Engineer: The target is a peptidase S24/S26A/S26B/S26C domain-containing protein, with this sequence: MGWATGYITKLRAGQVVSFRPRGNSMSPRIESGQLCTVEPVDPRDIRPGDIVLCKVRGTEYLHFVKSVQDGRFQIGNNRGHINGWVGQNAIFGRLVRVEA

The starting design is a 94-residue minibinder: QKIKKKIQKIFKKLTSKEWKKLIKTIKKIYKKAFKIIKKAPKKIAKILAKILKAIIEFIQKILKPFYSKEADELNDVLDNMLNLLQAFLEENNQ

Predicted starting complex, target first:
Amino acid sequence: MGWATGYITKLRAGQVVSFRPRGNSMSPRIESGQLCTVEPVDPRDIRPGDIVLCKVRGTEYLHFVKSVQDGRFQIGNNRGHINGWVGQNAIFGRLVRVEA
Amino acid sequence: QKIKKKIQKIFKKLTSKEWKKLIKTIKKIYKKAFKIIKKAPKKIAKILAKILKAIIEFIQKILKPFYSKEADELNDVLDNMLNLLQAFLEENNQ
Repeated sequence: MGWATGYITKLRAGQVVSFRPRGNSMSPRIESGQLCTVEPVDPRDIRPGDIVLCKVRGTEYLHFVKSVQDGRFQIGNNRGHINGWVGQNAIFGRLVRVEA
Repeated sequence: QKIKKKIQKIFKKLTSKEWKKLIKTIKKIYKKAFKIIKKAPKKIAKILAKILKAIIEFIQKILKPFYSKEADELNDVLDNMLNLLQAFLEENNQ
């Protein structure tokens, strides 16, 4: 059970989700408690610099795509930590808006 | 505060190996604490989750001026813990 499991279920059903993630690892791009809106995304449209709701080795993140190679995606935060490489089936949505 | 500065002085002296051991220890303690929280009665679980969340937030304030690989990794781990605790508290807000 992860913090974003319910949001991932909704995204898989084609629904847009909004939530307020906590923490500092995406600061200043996302500050703790800001309202983030995430939409379903075709993984083929994902580019480096996009922020995605994804799963890396069982942990759920709203983090940057740092690199894209042959349909795989390198995930990392805004502090230089690399979470790992994932495939298309581990990407559930793309961040489209951050609000207060 | 003097406690924050004392802990920061300790963090400045840590080697990469000691940072990695610290991260592992924090993960281990968190897993045990969250298991206890999940089994606790609803009112006690809320209190314990809020206390644990506050402790994690305090550690993040201590970490704020640190930008090493290990500090960034620890902050990422702590973010995940905060999100898990927040989700738990939101589920139990009925």

Where does it sit?

Analyst: Mainly on the target's loops: around W3, from R22 to S25, and from N77 to H81, with strand residues H63 and N83 alongside. The binder's fourth helix makes most of the contacts. Every structure and binding outcome here is a prediction from a modeled interface, not a measurement.

Engineer: Is the binder improved by N83W?

Analyst: It appears not; predicted binding worsens sharply. The binder's N83 lies against target W3 and R22 and hydrogen-bonds to the R22 backbone. Tryptophan keeps that bond and reaches target F19, P21 and L62, but binder D76 loses its bond to target H63. Despite new bonds elsewhere, the bulky ring may disturb the helix's seating.

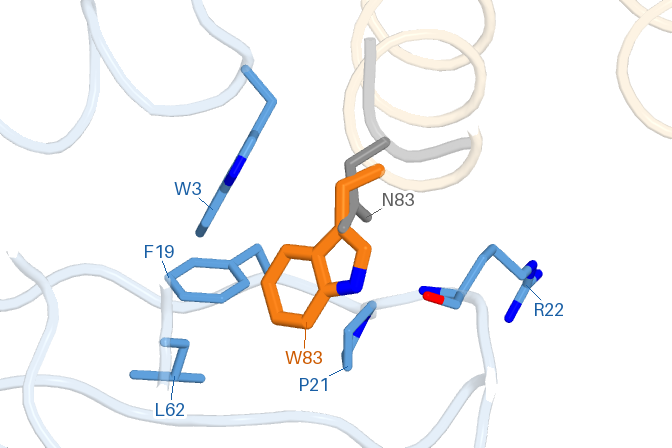
N83W beside target W3, F19, P21, R22 and L62, with the old side chain gray, the new one orange and target residues blue. Here and below, any dashes link polar atoms that lie close in one sampled model; the text follows the consensus of the predictions, so the two can differ.

Engineer: Evaluate the effect of Y67L+L82P on affinity.

Analyst: Predicted affinity falls steeply, and no reliable bound arrangement emerges. Originally, loop residue Y67 grazes target R79, and L82 grazes target R22 and G23. Proline probably disrupts the fourth helix, though the substitutions aren't separated.

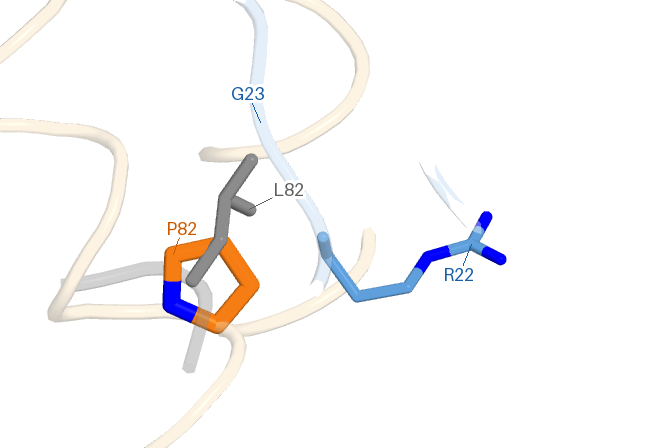
L82P near target R22 and G23.

Engineer: Is the D79Q variant stronger or weaker than the running best?

Analyst: Weaker, by prediction. The binder's D79 hydrogen-bonds to the backbone of target N24 and S25 and to the S25 side chain. Glutamine keeps these bonds and adds the R22 backbone, but binder D76 loses target H63. A short, charged carboxylate seems to suit this loop better.

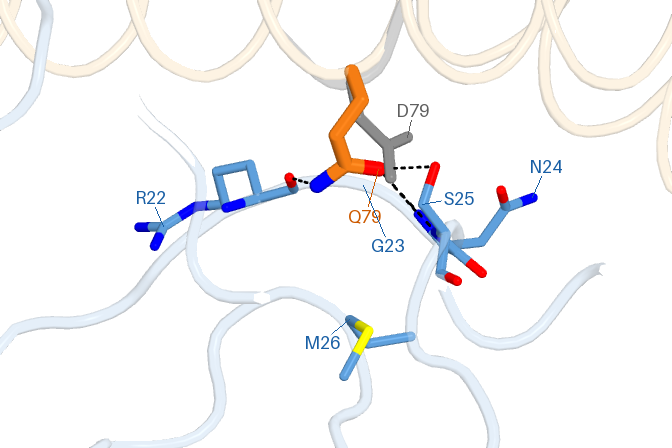
D79Q at the target loop from R22 to M26.

Engineer: Does Q60K+N75Y improve the binder?

Analyst: It appears not; modeled binding worsens. Both original residues only brush the target's N24 loop. K60, in the third helix, now bonds to target N24, and Y75 rests against target N24 and R79. However, binder D76 loses target H63 and binder D79 fits less closely against S25, which may outweigh the gains.

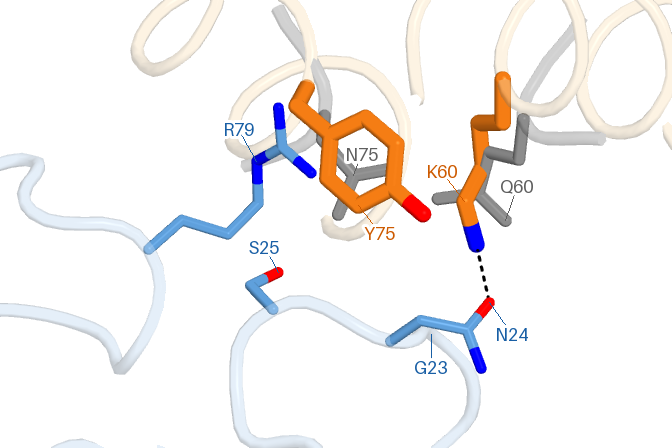
Q60K+N75Y near target G23, N24, S25 and R79.

Engineer: What does N75I do to affinity?

Analyst: Predicted affinity increases. Where asparagine hardly reaches target N24 and S25, isoleucine nestles against both and against target R79. A compact nonpolar side chain apparently fills the space between these loops without displacing its neighbors. N75I joins the running best.

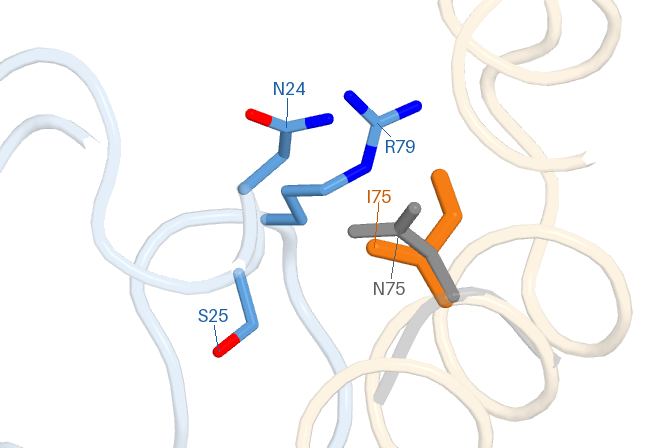
N75I among target N24, S25 and R79.

Engineer: Which describes Q60I+E90Q, a stronger binder or a weaker one?

Analyst: A weaker one, as modeled. I60 and binder K64 gain contact with target N24, while position 90, in the fourth helix, loses its faint touch on target Y7. Losing an acid near an arginine-rich site could hurt, but neither substitution is isolated.

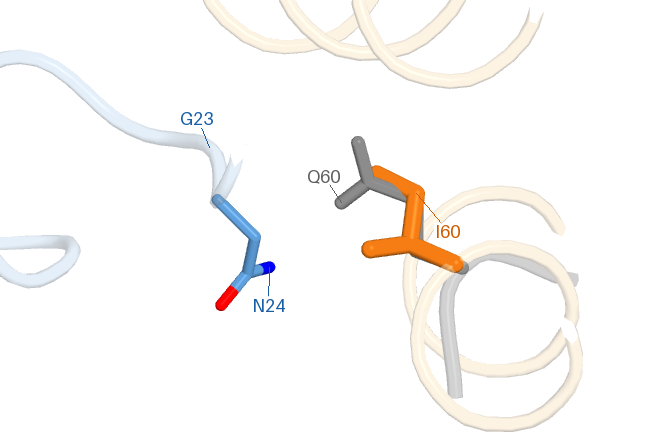
Q60I near target G23 and N24.

Engineer: Is N83D an improvement?

Analyst: It appears not; predicted binding is far worse, with no dependable placement. The binder's asparagine sits against target W3, P21 and R22, bonding to the R22 backbone. Aspartate is similar in size but cannot donate a side-chain hydrogen bond. Together with N83W, this suggests the spot needs a small, neutral donor.

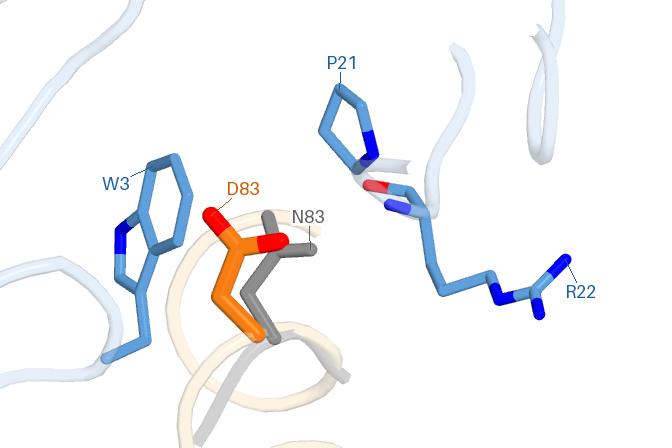
N83D laid onto the earlier design's pose, beside target W3, P21 and R22.

Engineer: Evaluate D72W+D76L.

Analyst: Computed affinity drops greatly, and the binder finds no convincing position. In the fourth helix, D72 forms a salt bridge with target R79, and D76 hydrogen-bonds to target H63, N77 and N83. Nonpolar replacements cannot reproduce that network, a likely cause, though each one's share is unknown.

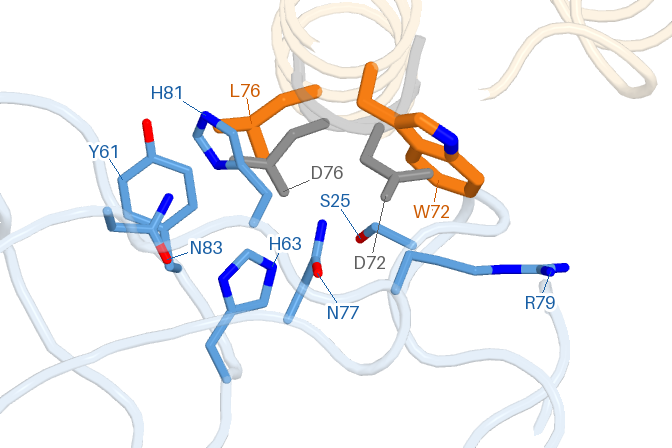
D72W+D76L near target H63, N77, R79, H81 and N83.

Engineer: Is D72E+E90D stronger or weaker?

Analyst: Weaker, in the prediction, although both charges are preserved. E72 keeps the salt bridge to target R79, but binder I75 loses contact with target N24, and D90 no longer brushes target Y7. Side-chain length seems to matter at one or both positions.

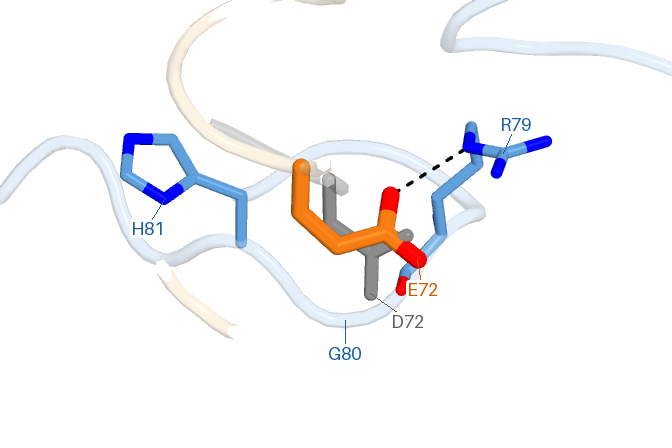
D72E beside target R79, G80 and H81.

Engineer: Does the binder gain from Y67Q+D72Q?

Analyst: It appears not; predicted binding is much worse. In the running best, Y67 lies against target R79 while D72 pairs with its charge. Q67 makes no lasting contact, and Q72 offers a hydrogen bond in place of the salt bridge. Binder N83 also slips off target P21. The arginine plausibly prefers an aromatic neighbor, an acidic one, or both.

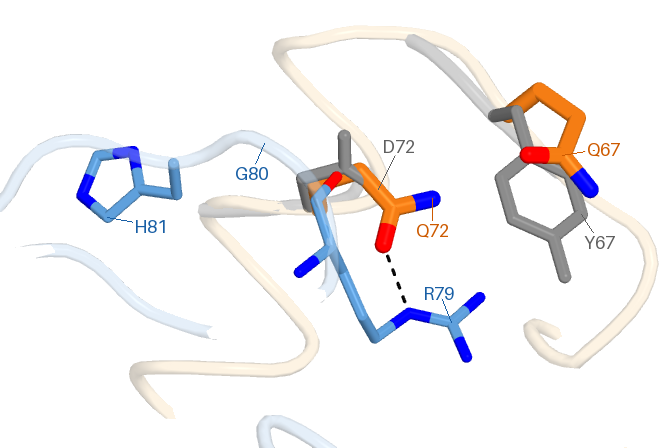
Y67Q+D72Q near target R79, G80 and H81.

Engineer: How does L84E+Q86M affect affinity?

Analyst: Predicted affinity decreases. On the fourth helix, L84 covers target G2 and W3, whereas glutamate only skims M1 and W3. M86 stays against target R22 but gives up glutamine's bonds to R22 and the R20 backbone. Either loss could outweigh a new bond from binder N80 to the target's E60 backbone.

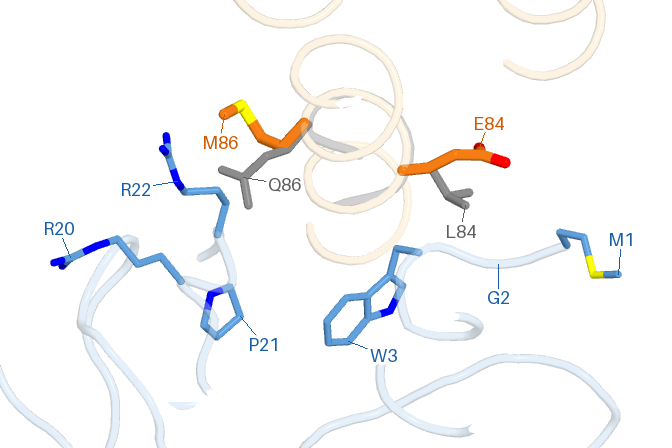
L84E+Q86M near target M1, G2, W3, R20, P21 and R22.

Engineer: Is L82V stronger or weaker than the running best?

Analyst: Neither; it is predicted to bind about equally. Valine leans on target R22 as leucine does. Binder K64 gains contact with target N24, while binder N83 loses P21. A smaller aliphatic residue seems tolerated, but L82 stays.

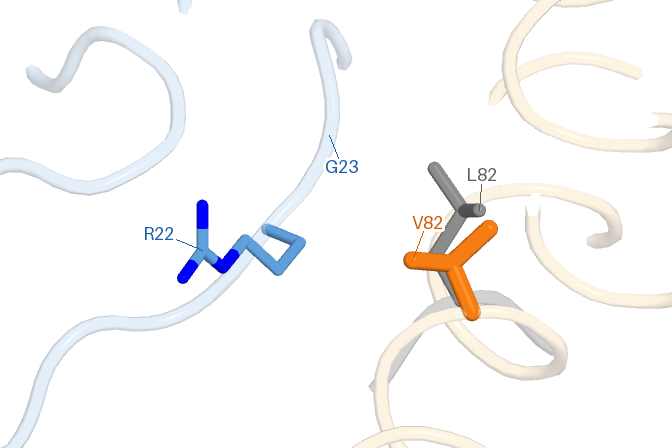
L82V beside target R22 and G23.

Engineer: Is the binder improved by D79A+L82F?

Analyst: It appears not; predicted binding collapses, leaving no trustworthy arrangement. Alanine cannot make aspartate's bonds to target N24 and S25, and phenylalanine puts more bulk where leucine meets target R22. Given D79Q, losing the aspartate probably contributes, but the ring may too.

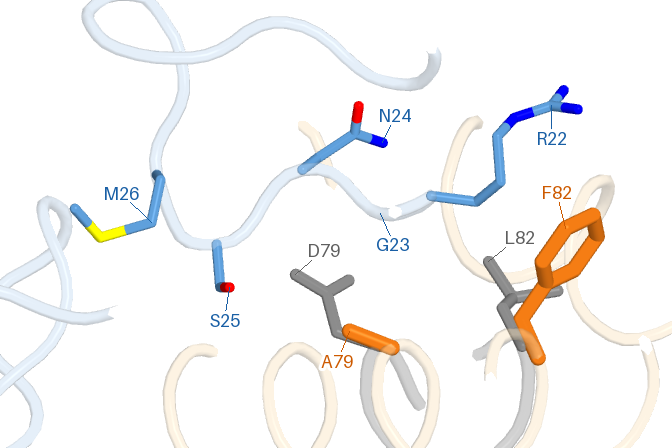
D79A+L82F at the target loop from R22 to M26.

Engineer: Evaluate the effect of Q60E+F66I.

Analyst: Modeled affinity increases. Q60 scarcely meets the target, but E60 lies against target G23 and bonds to both the backbone and side chain of N24. Binder K64 gains contact with N24 and a salt bridge to target E31, although binder N83 loses P21. Loop position 66 keeps its backbone bond to target R79. Glutamate looks like a good acceptor here, but the credit belongs to the pair, and both carry forward.

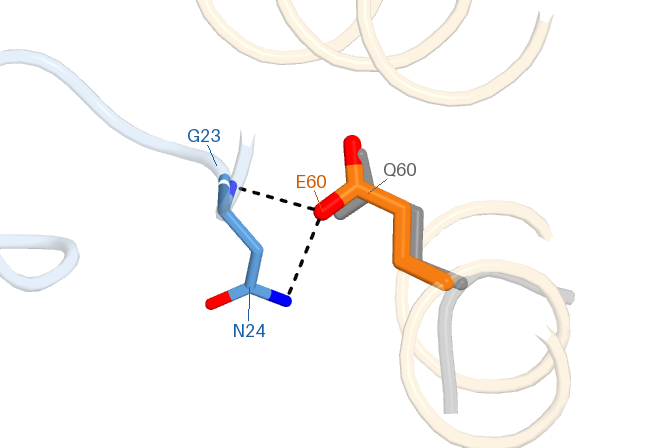
Q60E beside target G23 and N24.

Engineer: Stronger or weaker with I75Q+D79Q?

Analyst: Weaker, as computed. Q75 bonds to target S25 through the backbone and still meets R79, but lacks isoleucine's snug fit against N24 and S25. Q79 loses the bonds to the target's N24 backbone and S25 side chain, and takes over target H63 from binder D76, which shifts toward S25. The rearranged network seems a poorer fit, consistent with D79Q alone.

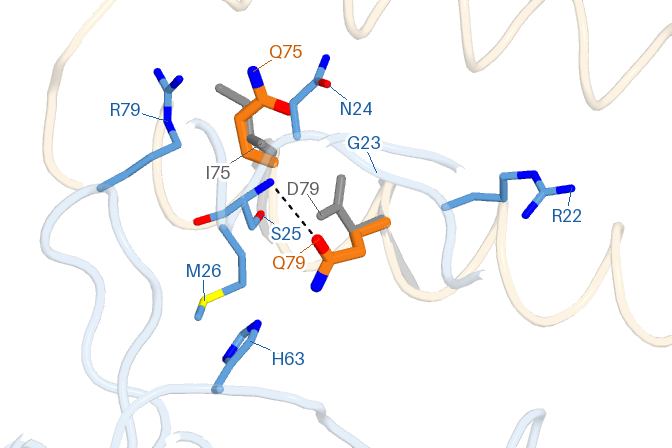
I75Q+D79Q near the target's R22 to M26 loop, H63 and R79.

Engineer: Does E60Y+K64P improve it?

Analyst: It appears not; predicted binding worsens greatly. Y60 touches target N24 without glutamate's hydrogen bonds. P64 loses lysine's contacts with target N24, E31 and R79, and may distort the third helix. Binder K53 no longer sits close to the like-charged target R22, but any relief is evidently too small.

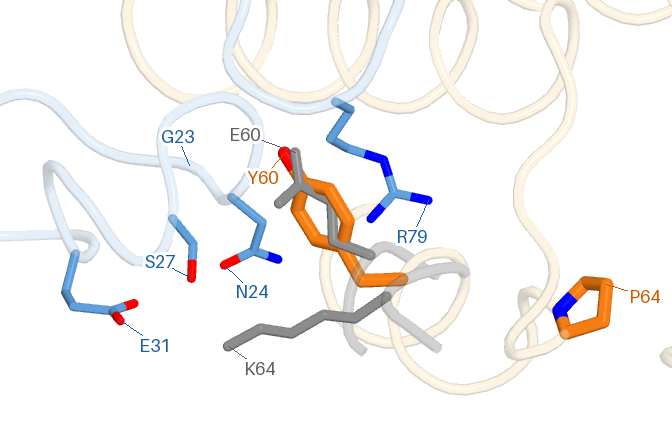
E60Y+K64P near target G23, N24, S27, E31 and R79.

Engineer: What is the effect of K46I+K53M on affinity?

Analyst: Predicted affinity increases. Both sit in the third helix, and neither new residue steadily touches the target, nor does the original K46. Replacing K53 removes a positive charge near target R22, and binder Q86 gains a bond to the target's R20 backbone. Reduced repulsion is a reasonable inference, though neither substitution is tested alone. Both are kept.

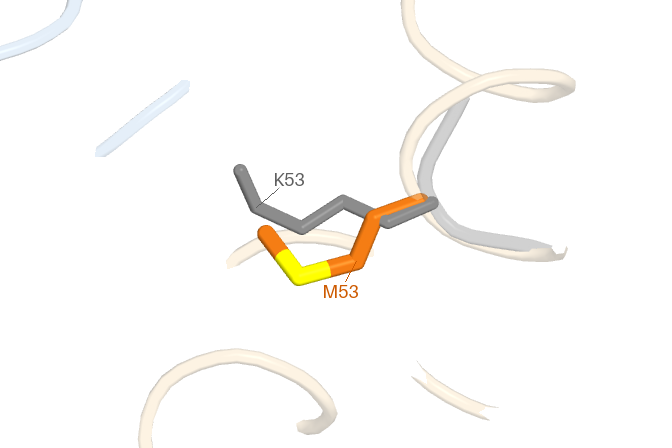
K53M, with no target residue close enough to be drawn.

Engineer: Which design comes out best overall?

Analyst: The one from that step, carrying K46I+K53M+Q60E+F66I+N75I. It is predicted to bind far better than the start, with a confidently modeled interface. Its sequence is: QKIKKKIQKIFKKLTSKEWKKLIKTIKKIYKKAFKIIKKAPKKIAIILAKILMAIIEFIEKILKPIYSKEADELIDVLDNMLNLLQAFLEENNQ

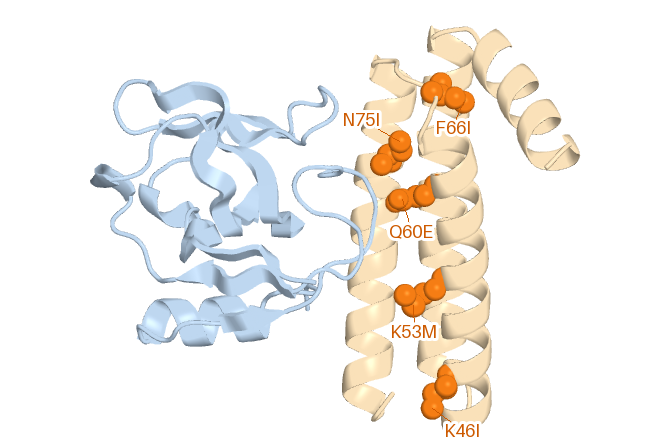
The whole final complex, with the target pale blue, the binder pale orange and side chains that differ from the start as orange spheres.

Engineer: What does this target want from a binder?

Analyst: The predictions favor a polar core on the fourth helix: aspartate at 72 for target R79, at 76 for target H63, N77 and N83, and at 79 for target N24 and S25. Binder position 83 favors asparagine, and glutamine at 86 bonds to target R20 and R22.

Around that core, they favor isoleucine at 75, leucine or valine at 82, leucine at 84 against target W3, and tyrosine at 67 against target R79. On the third helix, binder E60 and K64 complement target N24 and E31. Only the preferences at 75, 79, 82 and 83 rest on single substitutions; the others are inferred from pairs and contacts.

The predictions discourage proline in the contacting helices, bulk or negative charge at 83, lengthening or neutralizing the core aspartates, and probably positive charge near target R22. Extra contacts seem to offer little when they cost binder D76 its bond to target H63.